# Minibinder mutants against translation initiation factor IF-3

The target is translation initiation factor IF-3 from Actinomycetota.

Target sequence: MSTEPRINDRIRVPEVRLIGYDGEQLGVTAIDKALKLSEEIGLDLVEISPDANPPVCKIMDFGKYKYEIAQKAREARQNQTHIVVKEMRLRPNIEPHDYETKRNHIERFLLGGDKVKVTIQFRGREQSRPELGYRLLQKLAEELAEVSLVEFAPKQEGRNMTMVLGPAKKPGSAKKAAPKAPAVPK

Starting binder: GEEGISDFTDEEWNIFVEAKMAYMMFAIYREKADEYGNDDLYRDAYYFYKKYRKLMKELERRIRERRQ

A model of the two together, with the target as the first chain:
């Protein structure tokens, strides 16, 4: 299942909501007319919102956009300390004390600027209850919302369900770090 | 949601378009990061995801204020 956007001839719908290269709304447009307009100015027709009805497409130089935005991402990365991805493993039936201990470790990693890959490991009959892992990861993300962003939502892959949390903003600068969410001893 | 996009103001459209393009880049980089296991690609995916979330929050705020 590719995550690449559909471009030009790969767009297989009769009509699109068309956005011009300057951002102007050109309205609902037949696909062959949209393709003609992009070709006339030497640009790409890019499906930016495939789940809209009709899908939303934009005329743009996609190669140039990808290059420029990738450079901005690399510059942002180079201005940061190297980010380490820590791994934390939990069982779906984890006891509350163990859960709190692991949550405190995860919080500490995030405050230090690390990403955390959280894996729920299922064994035996636990594999028939994936909702337990999903709820646990949602609870964790909610409890750590002030210091984290969900980088990758929970995804079941065989016996494992994995979520990745990344740092929200600079540690200690969050406006909600001061409210006494109880400082849980580590 | 998507059903209401026909009544976006020009500024809302610009934010929406930018958000969707950021999400496209997030998806591309996440797939490559998973394929190669490369920390730098995960960091790049994270950059795009944060950009997407920031833009969507701004869009939602503007729509809410316009509609009460």
């Amino acid at each position: 299942m590719s995550t690449e956007p559909r471009i030009n001839d790969r767009i297989r719908v009769p009509e699109v909501r068309l956005i011009g290269y300057d951002g102007e709304q050109l309205g609902v447009t037949a696909i062959d007319k949209a393709l003609k307009l992009s070709e006339e100015i030497g640009l790409d027709l890019v499906e930016i919102s495939p789940d809209a009805n009709p899908p939303v497409c934009k005329i743009m130089d996609f190669g140039k956009y990808k290059y420029e935005i990738a450079q901005k991402a690399r510059e942002a990365r180079q201005n940061q300390t190297h980010i380490v991805v820590k791994e934390m493993r939990l069982r779906p039936n984890i006891e509350p004390h163990d859960y709190e201990t692991k949550r405190n470790h995860i919080e500490r990693f995030l405050l230090g600027g690390d990403k955390v890959k959280v894996t729920i490991q299922f064994r035996g009959r636990e594999q028939s209850r994936p909702e337990l892992g999903y709820r646990l990861l949602q609870k964790l993300a909610e409890e750590l919302a002030e210091v984290s962003l969900v980088e990758f939502a929970p995804k079941q892959e065989g016996r494992n369900m994995t979520m990745v949390l990344g740092p929200a903003k600079k540690p200690g600068s969050a406006k909600k770090a001061a409210p006494k969410a109880p400082a849980v001893p580590k | 949601g998507e059903e209401g996009i026909s009544d976006f103001t020009d500024e809302e459209w610009n934010i929406f378009v930018e958000a969707k393009m950021a999400y496209m880049m997030f998806a591309i980089y996440r797939e490559k990061a998973d394929e190669y296991g490369n920390d730098d690609l995960y960091r790049d995916a994270y950059y795009f995801y944060k950009k997407y979330r920031k833009l969507m929050k701004e869009l939602e705020r503007r729509i809410r204020e316009r509609r009460q």

All structures and binding outcomes here are computed predictions, and none comes from an experiment.

## 1. Glu3→Asp, Arg43→Gln

The binder's Glu3, in the N-terminal loop, has no lasting hold on the target, while Arg43, in the second helix, lies against target Arg77. The predicted effect is neutral, so the starting design remains the running best. Asp3 stays free, and Gln43 touches Arg77 and target Lys169 as the binder moves a little. Removing a positive charge beside an arginine apparently achieves little here.

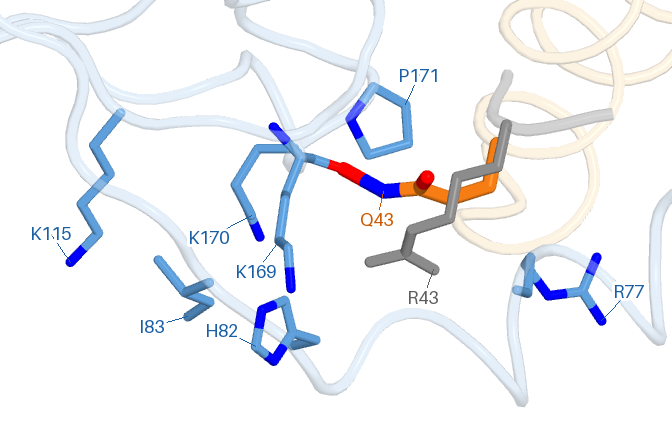
Arg43→Gln near target Arg77 and Lys169, with the old side chain in gray, the new one in orange and target residues in blue. The close-ups each come from a single predicted structure, whose polar contacts are dashed; the discussion ignores those that don't recur across predictions.

## 2. Glu2→Asp, Phe26→Tyr, Asp40→Asn

Glu2 rests on target Ala52, Phe26 in the first helix has no regular partner, and Asp40 in the second forms a salt bridge with target Arg77. Together the substitutions have a neutral predicted effect and are not kept. Asp2 moves over to target Asn53, and Tyr26 remains unengaged. Asn40 still touches Arg77 without the salt bridge, which suggests that this charge pair is dispensable.

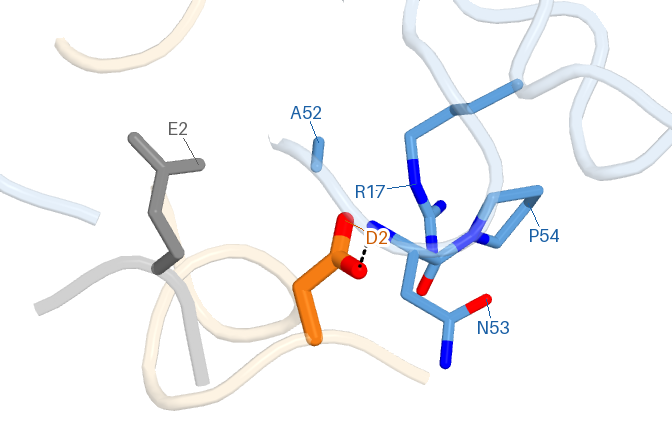
Glu2→Asp near target Ala52 and Asn53, with the old binder overlaid on the new pose.

## 3. Lys20→Glu, Ala45→Tyr

Lys20, in the first helix, lies across target Ile48 and Ser49; Ala45, in the second, makes no consistent contact. Here the predicted effect is negative, and the mutant is dropped. Glu20 hydrogen-bonds to Ser49 but leaves Ile48, while Tyr45 reaches target Lys170 and Pro171. Lysine's long aliphatic stem may cover Ile48 better, though the tyrosine could also be responsible.

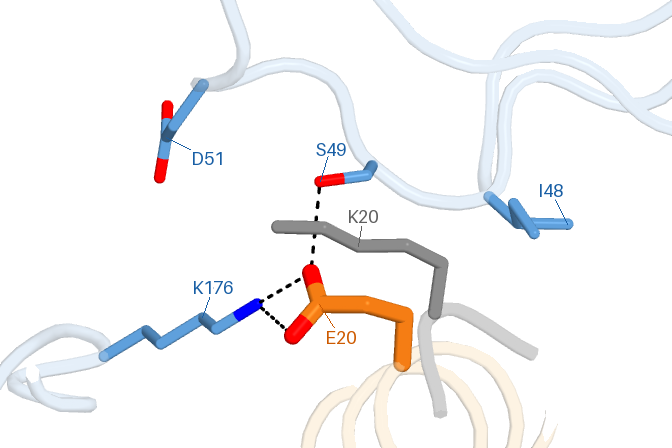
Lys20→Glu beside target Ile48, Ser49 and Asp51.

## 4. Met24→Ile, Ile28→Met, Arg43→Gln

In the first helix, Met24 touches target Pro5, Val46, Ile48 and Phe62, and Ile28 touches target Glu4 and Pro5. Arg43 sits against target Arg77. The predicted effect is positive, and this mutant becomes the running best.

Ile24 keeps Pro5 and Ile48, Met28 keeps Glu4, and Gln43 stays on Arg77. As the binder resettles, its Met21 gains target Phe62, its Glu31 leans on target Thr3, and its Asp10 hydrogen-bonds to target Gln25. Since Gln43 made no difference in mutant 1, the benefit probably involves position 24 or 28, perhaps through better seating of the helix.

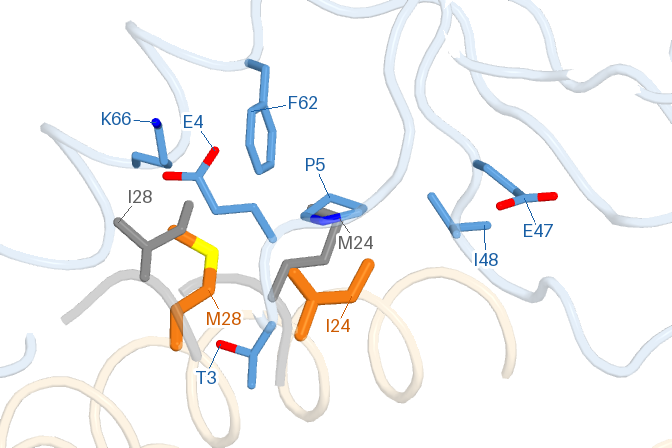
Met24→Ile and Ile28→Met with target Glu4, Pro5, Ile48 and Phe62.

## 5. Tyr23→Val, Asp44→Glu, Tyr49→Phe

Tyr23 and Tyr49 touch Pro185 and Pro182, respectively, near the target's C-terminus. Asp44, in the second helix, contacts target Ala73 and salt-bridges to Arg77. The running best stands, as the predicted effect is neutral. Val23 and Phe49 switch to target Pro182 and Pro179, while Glu44 keeps the salt bridge and adds target Arg74. Either acid seems able to serve this basic patch.

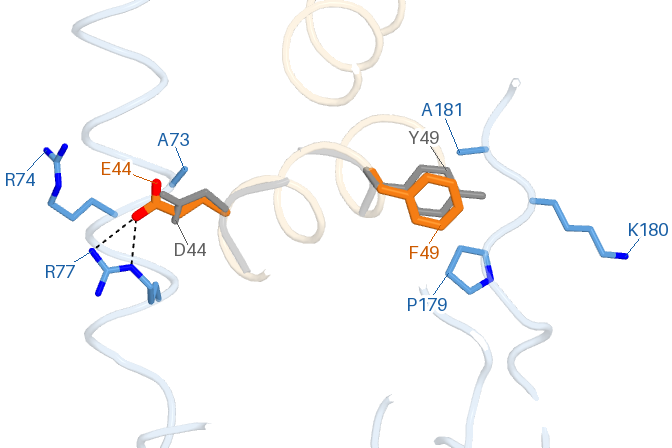
Asp44→Glu and Tyr49→Phe with target Ala73, Arg74, Arg77 and Pro179, the old binder superimposed on the new pose.

## 6. Tyr29→Leu, Tyr46→Asp

Tyr29, in the first helix, only grazes target Ala70, and Tyr46, in the second, brushes target Pro179. The predicted effect is strongly negative, and both are discarded. Neither new residue engages the target. The binder's Ile24 and Met28 gain target Phe62, but its Asp40 and Asp44 lose their packing against target Arg77 and Ala73. The tyrosines' faint contacts hardly explain so large a loss; one or both may help position the helices.

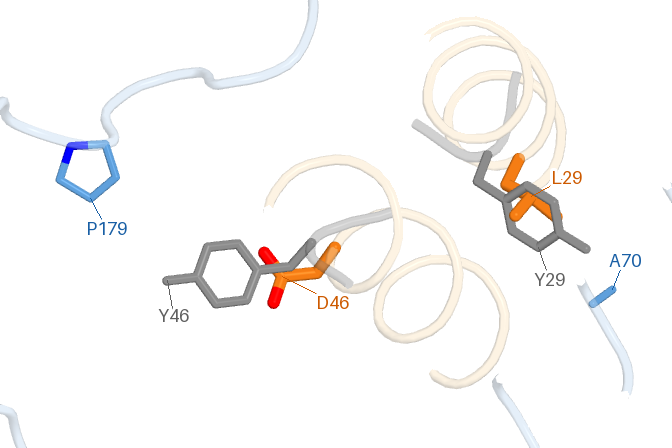
Tyr46→Asp and Tyr29→Leu with target Pro179 and Ala70.

## 7. Asp40→Asn, Tyr49→Phe

Asp40 is salt-bridged to target Arg77, and Tyr49 lies against target Pro182. With a neutral predicted effect, this pair is not adopted. Asn40 again holds Arg77 without a charge, and Phe49 adds target Val147. Neither that salt bridge nor the tyrosine hydroxyl looks essential.

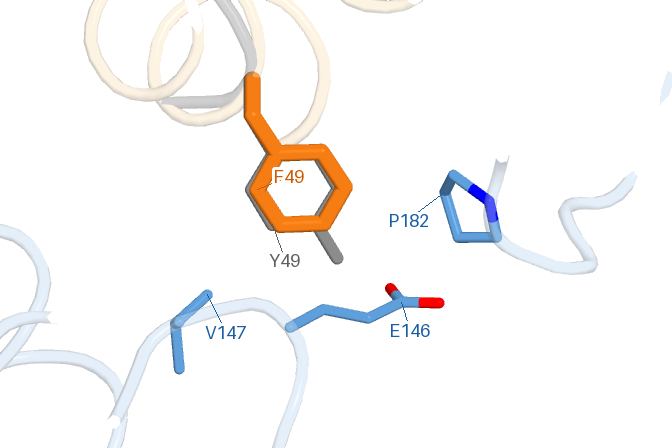
Tyr49→Phe near target Val147 and Pro182, with the old binder laid over the new pose.

## 8. Ala22→Leu, Tyr29→Gly

Both positions lie in the first helix, at the margins of a target helix: Ala22 skims Tyr65, and Tyr29 skims Ala70. The predicted effect comes out neutral, leaving the running best in place. Leu22 reaches target Ile69, and Gly29 touches nothing consistently. That the ring at 29 can go points toward Tyr46→Asp as the trouble in mutant 6, although leucine at 29 is not cleared.

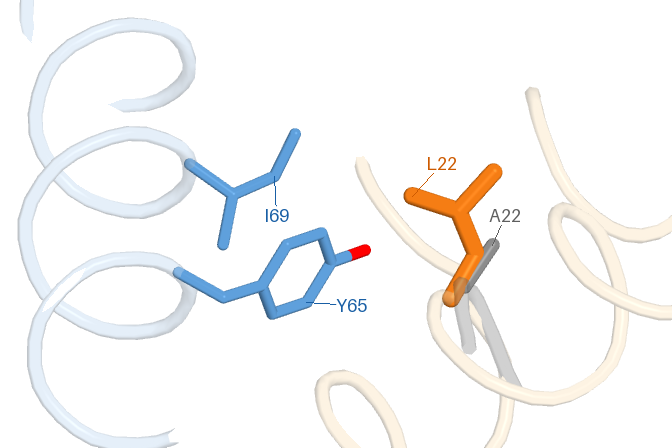
Ala22→Leu beside target Tyr65 and Ile69.

## 9. Trp13→His, Ile24→Phe, Ala27→Val

Trp13, early in the first helix, covers target Arg17, Ile19, Gln25 and Val56 and hydrogen-bonds to Gln25. Further along, Ile24 touches target Pro5 and Ile48, and Ala27 touches target Thr3 and Val184. This mutant has a strongly negative predicted effect and is set aside.

His13 retains Ile19 and the Gln25 bond, and Phe24 keeps the same partners. Val27 loses its contacts, and the binder's Glu31 loses its hydrogen bond to Thr3. Extra bulk at 24 and 27 may dislodge the target's N-terminus, or histidine may be too polar for Ile19; the mutant cannot separate these explanations.

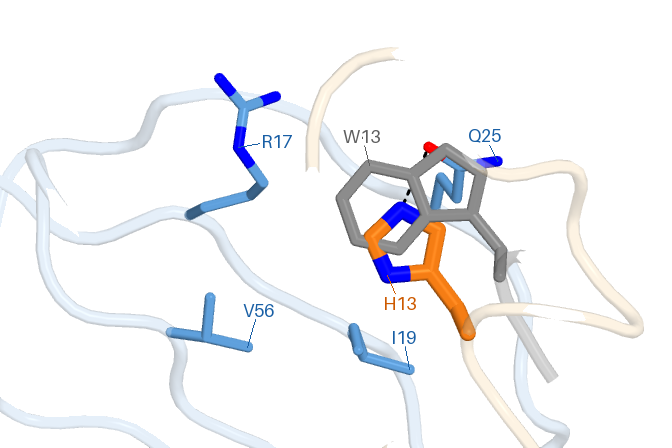
Trp13→His with target Arg17, Ile19, Gln25 and Val56.

## 10. Tyr42→Phe, Gln43→Ile, Lys51→Ala

Along the second helix, Tyr42 has no settled partner, Gln43 touches target Arg77, and Lys51 just reaches target Ile69. The predicted effect is neutral, and nothing is carried forward. Phe42 finds target Val85, Lys117 and Val164 as the binder adjusts, Ile43 stays on Arg77, and Ala51 is out of contact. Position 43 appears to accept a hydrophobic side chain as readily as an amide.

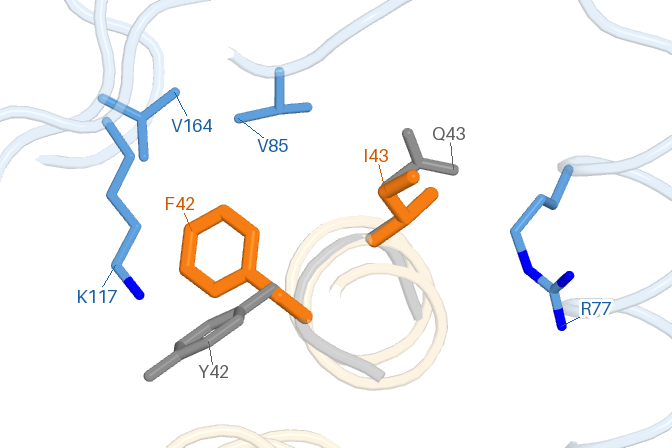
Tyr42→Phe and Gln43→Ile with target Arg77, Val85, Lys117 and Val164, the old binder overlaid on the new pose.

## 11. Asp10→Glu, Asp40→Tyr, Asp44→Ala

Asp10 hydrogen-bonds to target Gln25. Asp40 and Asp44 both salt-bridge to target Arg77, and Asp44 also touches Ala73. For this combination the predicted effect is negative, so it is rejected. The binder sits in a different orientation, with Glu10 scarcely reaching Gln25, Tyr40 grazing target Lys72 and Ala76, and Ala44 disengaged. Losing the charge at 40 alone is tolerated, so Arg77 may need at least one acidic partner, though the longer side chain at 10 could contribute.

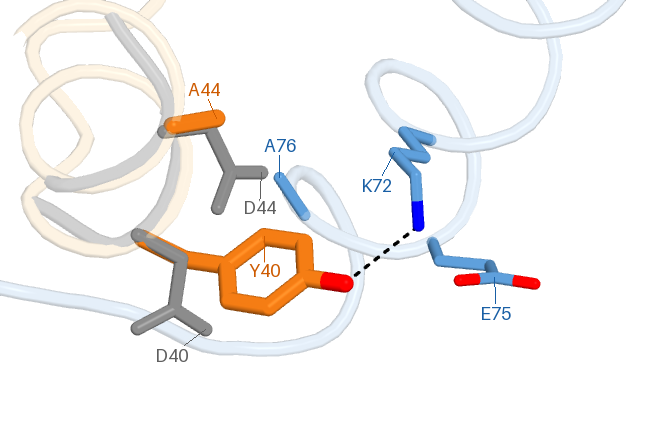
Asp40→Tyr and Asp44→Ala near target Lys72, Glu75 and Ala76, with the old binder superimposed on the new pose.

## 12. Tyr46→Met, Phe48→Trp, Tyr49→Met

Among these second-helix aromatics, Tyr46 brushes target Pro179, Phe48 rests on target Ile69 and Ala73, and Tyr49 meets target Pro182. The predicted effect is sharply negative, and the running best is unchanged. Trp48 keeps the same partners, but neither methionine engages the target. The binder's Met25 comes off Ile69, and its Asp40 comes off target Arg77. The larger indole may wedge the helices apart, although the loss of Tyr46, shared with mutant 6, is also suspect.

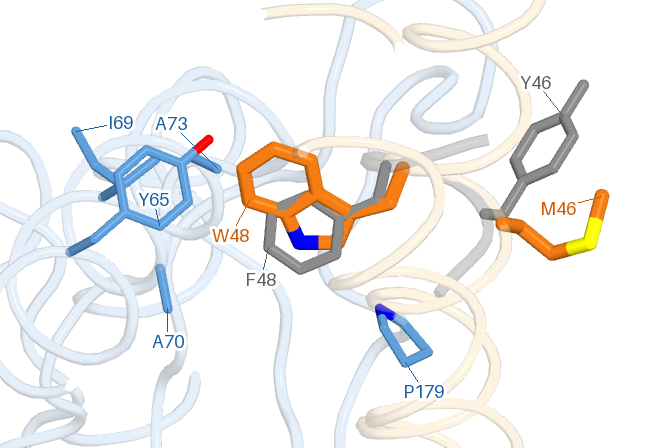
Phe48→Trp and Tyr46→Met with target Ile69, Ala73 and Pro179.

## 13. Arg30→Leu, Gln43→Asp

Arg30, in the first helix, hydrogen-bonds to the backbone of target Ala181, and Gln43 lies against target Arg77. A strongly negative predicted effect rules this mutant out. Asp43 gains a salt bridge to Arg77, while Leu30 loses touch with the target. The lost arginine may be the cost, or Asp43 may crowd negative charge beside the binder's Asp40 and Asp44. Either way, an added salt bridge does not guarantee a better prediction.

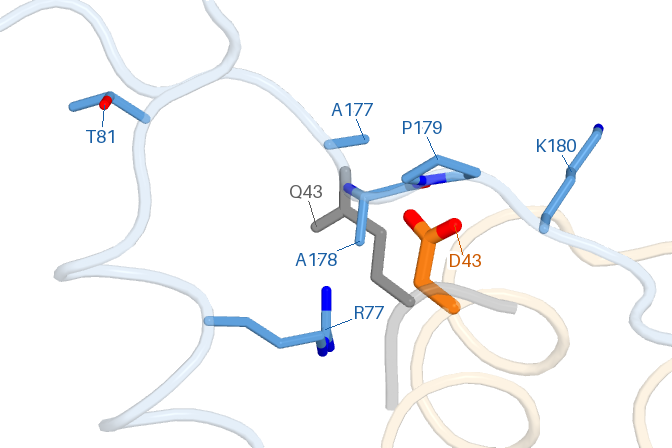
Gln43→Asp with target Arg77, Thr81 and Lys180.

## 14. Met21→Phe, Phe48→Met

Met21, midway along the first helix, sits in a hydrophobic patch of target Ile48, Met60, Phe62 and Tyr65. The binder's Phe48 covers target Ile69 and Ala73. The predicted effect of the pair is negative, and it is not retained. Phe21 keeps the patch and adds target Lys58, but Met48 gives up Ala73, and the binder's Phe16 leaves target Ser49. A rigid ring may be too bulky at 21, or methionine may cover the target helix less well.

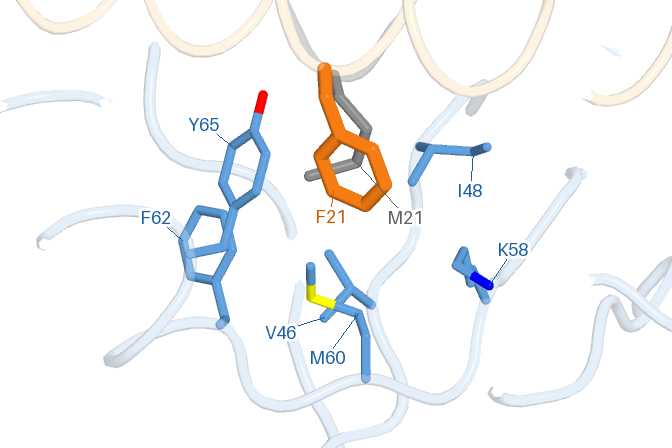
Met21→Phe among target Ile48, Lys58, Met60, Phe62 and Tyr65.

## 15. Trp13→Met, Met21→Leu

Trp13 spans target Arg17, Ile19, Gln25 and Val56, with a hydrogen bond to Gln25, and Met21 occupies the patch around target Ile48 and Phe62. The two substitutions have a positive predicted effect, giving a new running best.

Leu21 preserves methionine's contacts, while Met13 keeps only Ile19 and Gln25, without the hydrogen bond. The backbone of the binder's Phe8 and Thr9 now bonds to Gln25, though its Ile24 leaves Ile48. A slimmer residue at 13 may let the loop approach, but the Phe8 bond also appears with His13 in mutant 9, so it is not sufficient. Leucine may suit the patch through its compact shape. Neither substitution is tested alone.

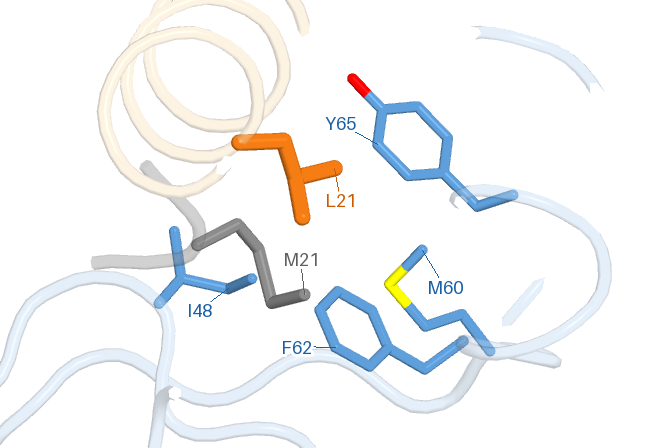
Met21→Leu among target Ile48, Met60, Phe62 and Tyr65.

## 16. Glu3→Asp, Ile5→Val, Ala22→Leu

In the binder's loop, Glu3 is unengaged and Ile5 lightly touches target Arg17, Ala52 and Val56. Ala22 skims target Tyr65. The predicted effect is neutral, so the running best stays. Asp3 meets target Asn53, and Val5 remains peripheral. Leu22 again reaches target Ile69, but the binder's Lys51 lets go of it, so one contact may simply replace another.

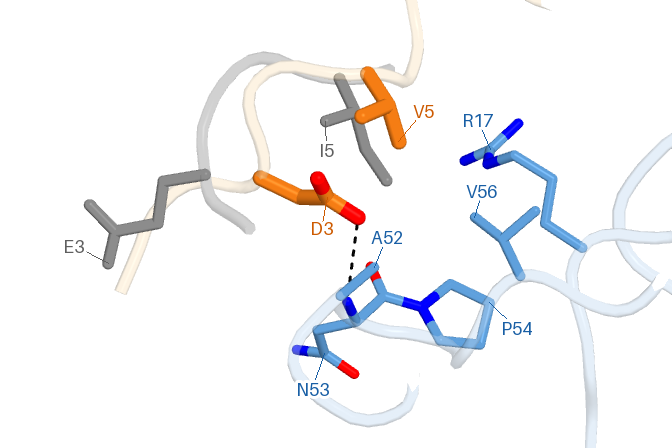
Ile5→Val and Glu3→Asp near target Arg17, Ala52, Asn53 and Val56.

## 17. Glu3→Asp, Ser6→Glu

Glu3 has no persistent partner, and Ser6, in the same loop, grazes target Arg17. Neither is adopted, the predicted effect being neutral. Asp3 is free, Glu6 forms no salt bridge with Arg17, and the binder's Ile5 settles onto target Val56. This stretch is probably too loosely held for a nearby opposite charge to matter.

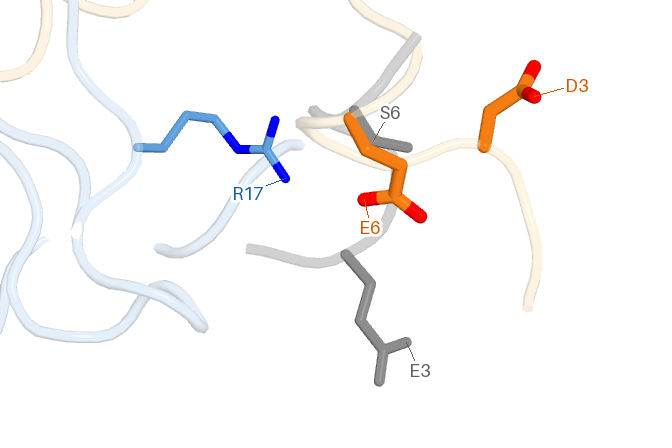
Ser6→Glu and Glu3→Asp with target Arg17.

## What this target wants from a binder

The best design overall is mutant 15, which carries Trp13→Met, Met21→Leu, Met24→Ile, Ile28→Met and Arg43→Gln. It is predicted to bind better than the starting design, with a confidently modelled interface.

Final binder: GEEGISDFTDEEMNIFVEAKLAYIMFAMYREKADEYGNDDLYQDAYYFYKKYRKLMKELERRIRERRQ

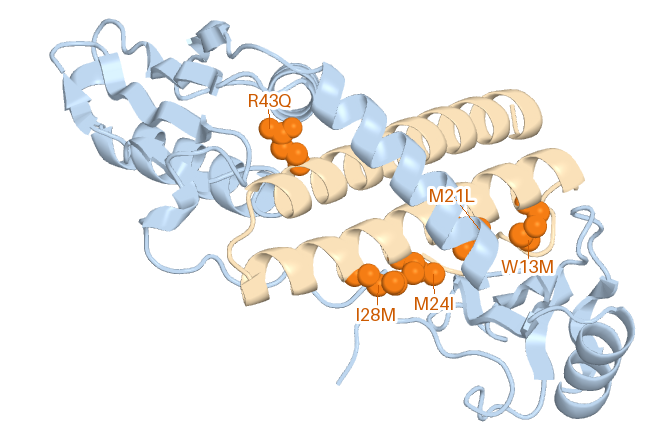
The final complex, with the target in pale blue, the binder in pale orange and side chains that differ from the start as orange spheres.

On the binder's first helix, the predictions favor medium-sized, nonaromatic hydrophobic side chains. Leu21 sits in the target's Ile48, Met60, Phe62 and Tyr65 patch, Met13 on Ile19, Met25 along Tyr65 and Ile69, and Ile24 and Met28 against the target's N-terminus. Polar contacts flank this core: the binder's Asp10 and the backbone at 8 and 9 bond to target Gln25, and its Glu31 bonds to target Thr3.

On the second helix, they favor keeping Phe48 over target Ile69 and Ala73, an acid at 44 facing target Arg77, and Tyr46, which in the final model touches target Pro167 and bonds to the backbone of Val147 and Ala168. The binder's position 40 tolerates asparagine, 43 glutamine or isoleucine, and 49 phenylalanine. Substitutions tried at positions 2 to 6 change little.

The predictions disfavor mutants that put phenylalanine at 21 or 24, replace Lys20, Arg30, Tyr46 or Phe48, put aspartate at 43, or remove both acids facing Arg77. Each of these comes with other substitutions, so they are cautions about combinations rather than verdicts on single residues.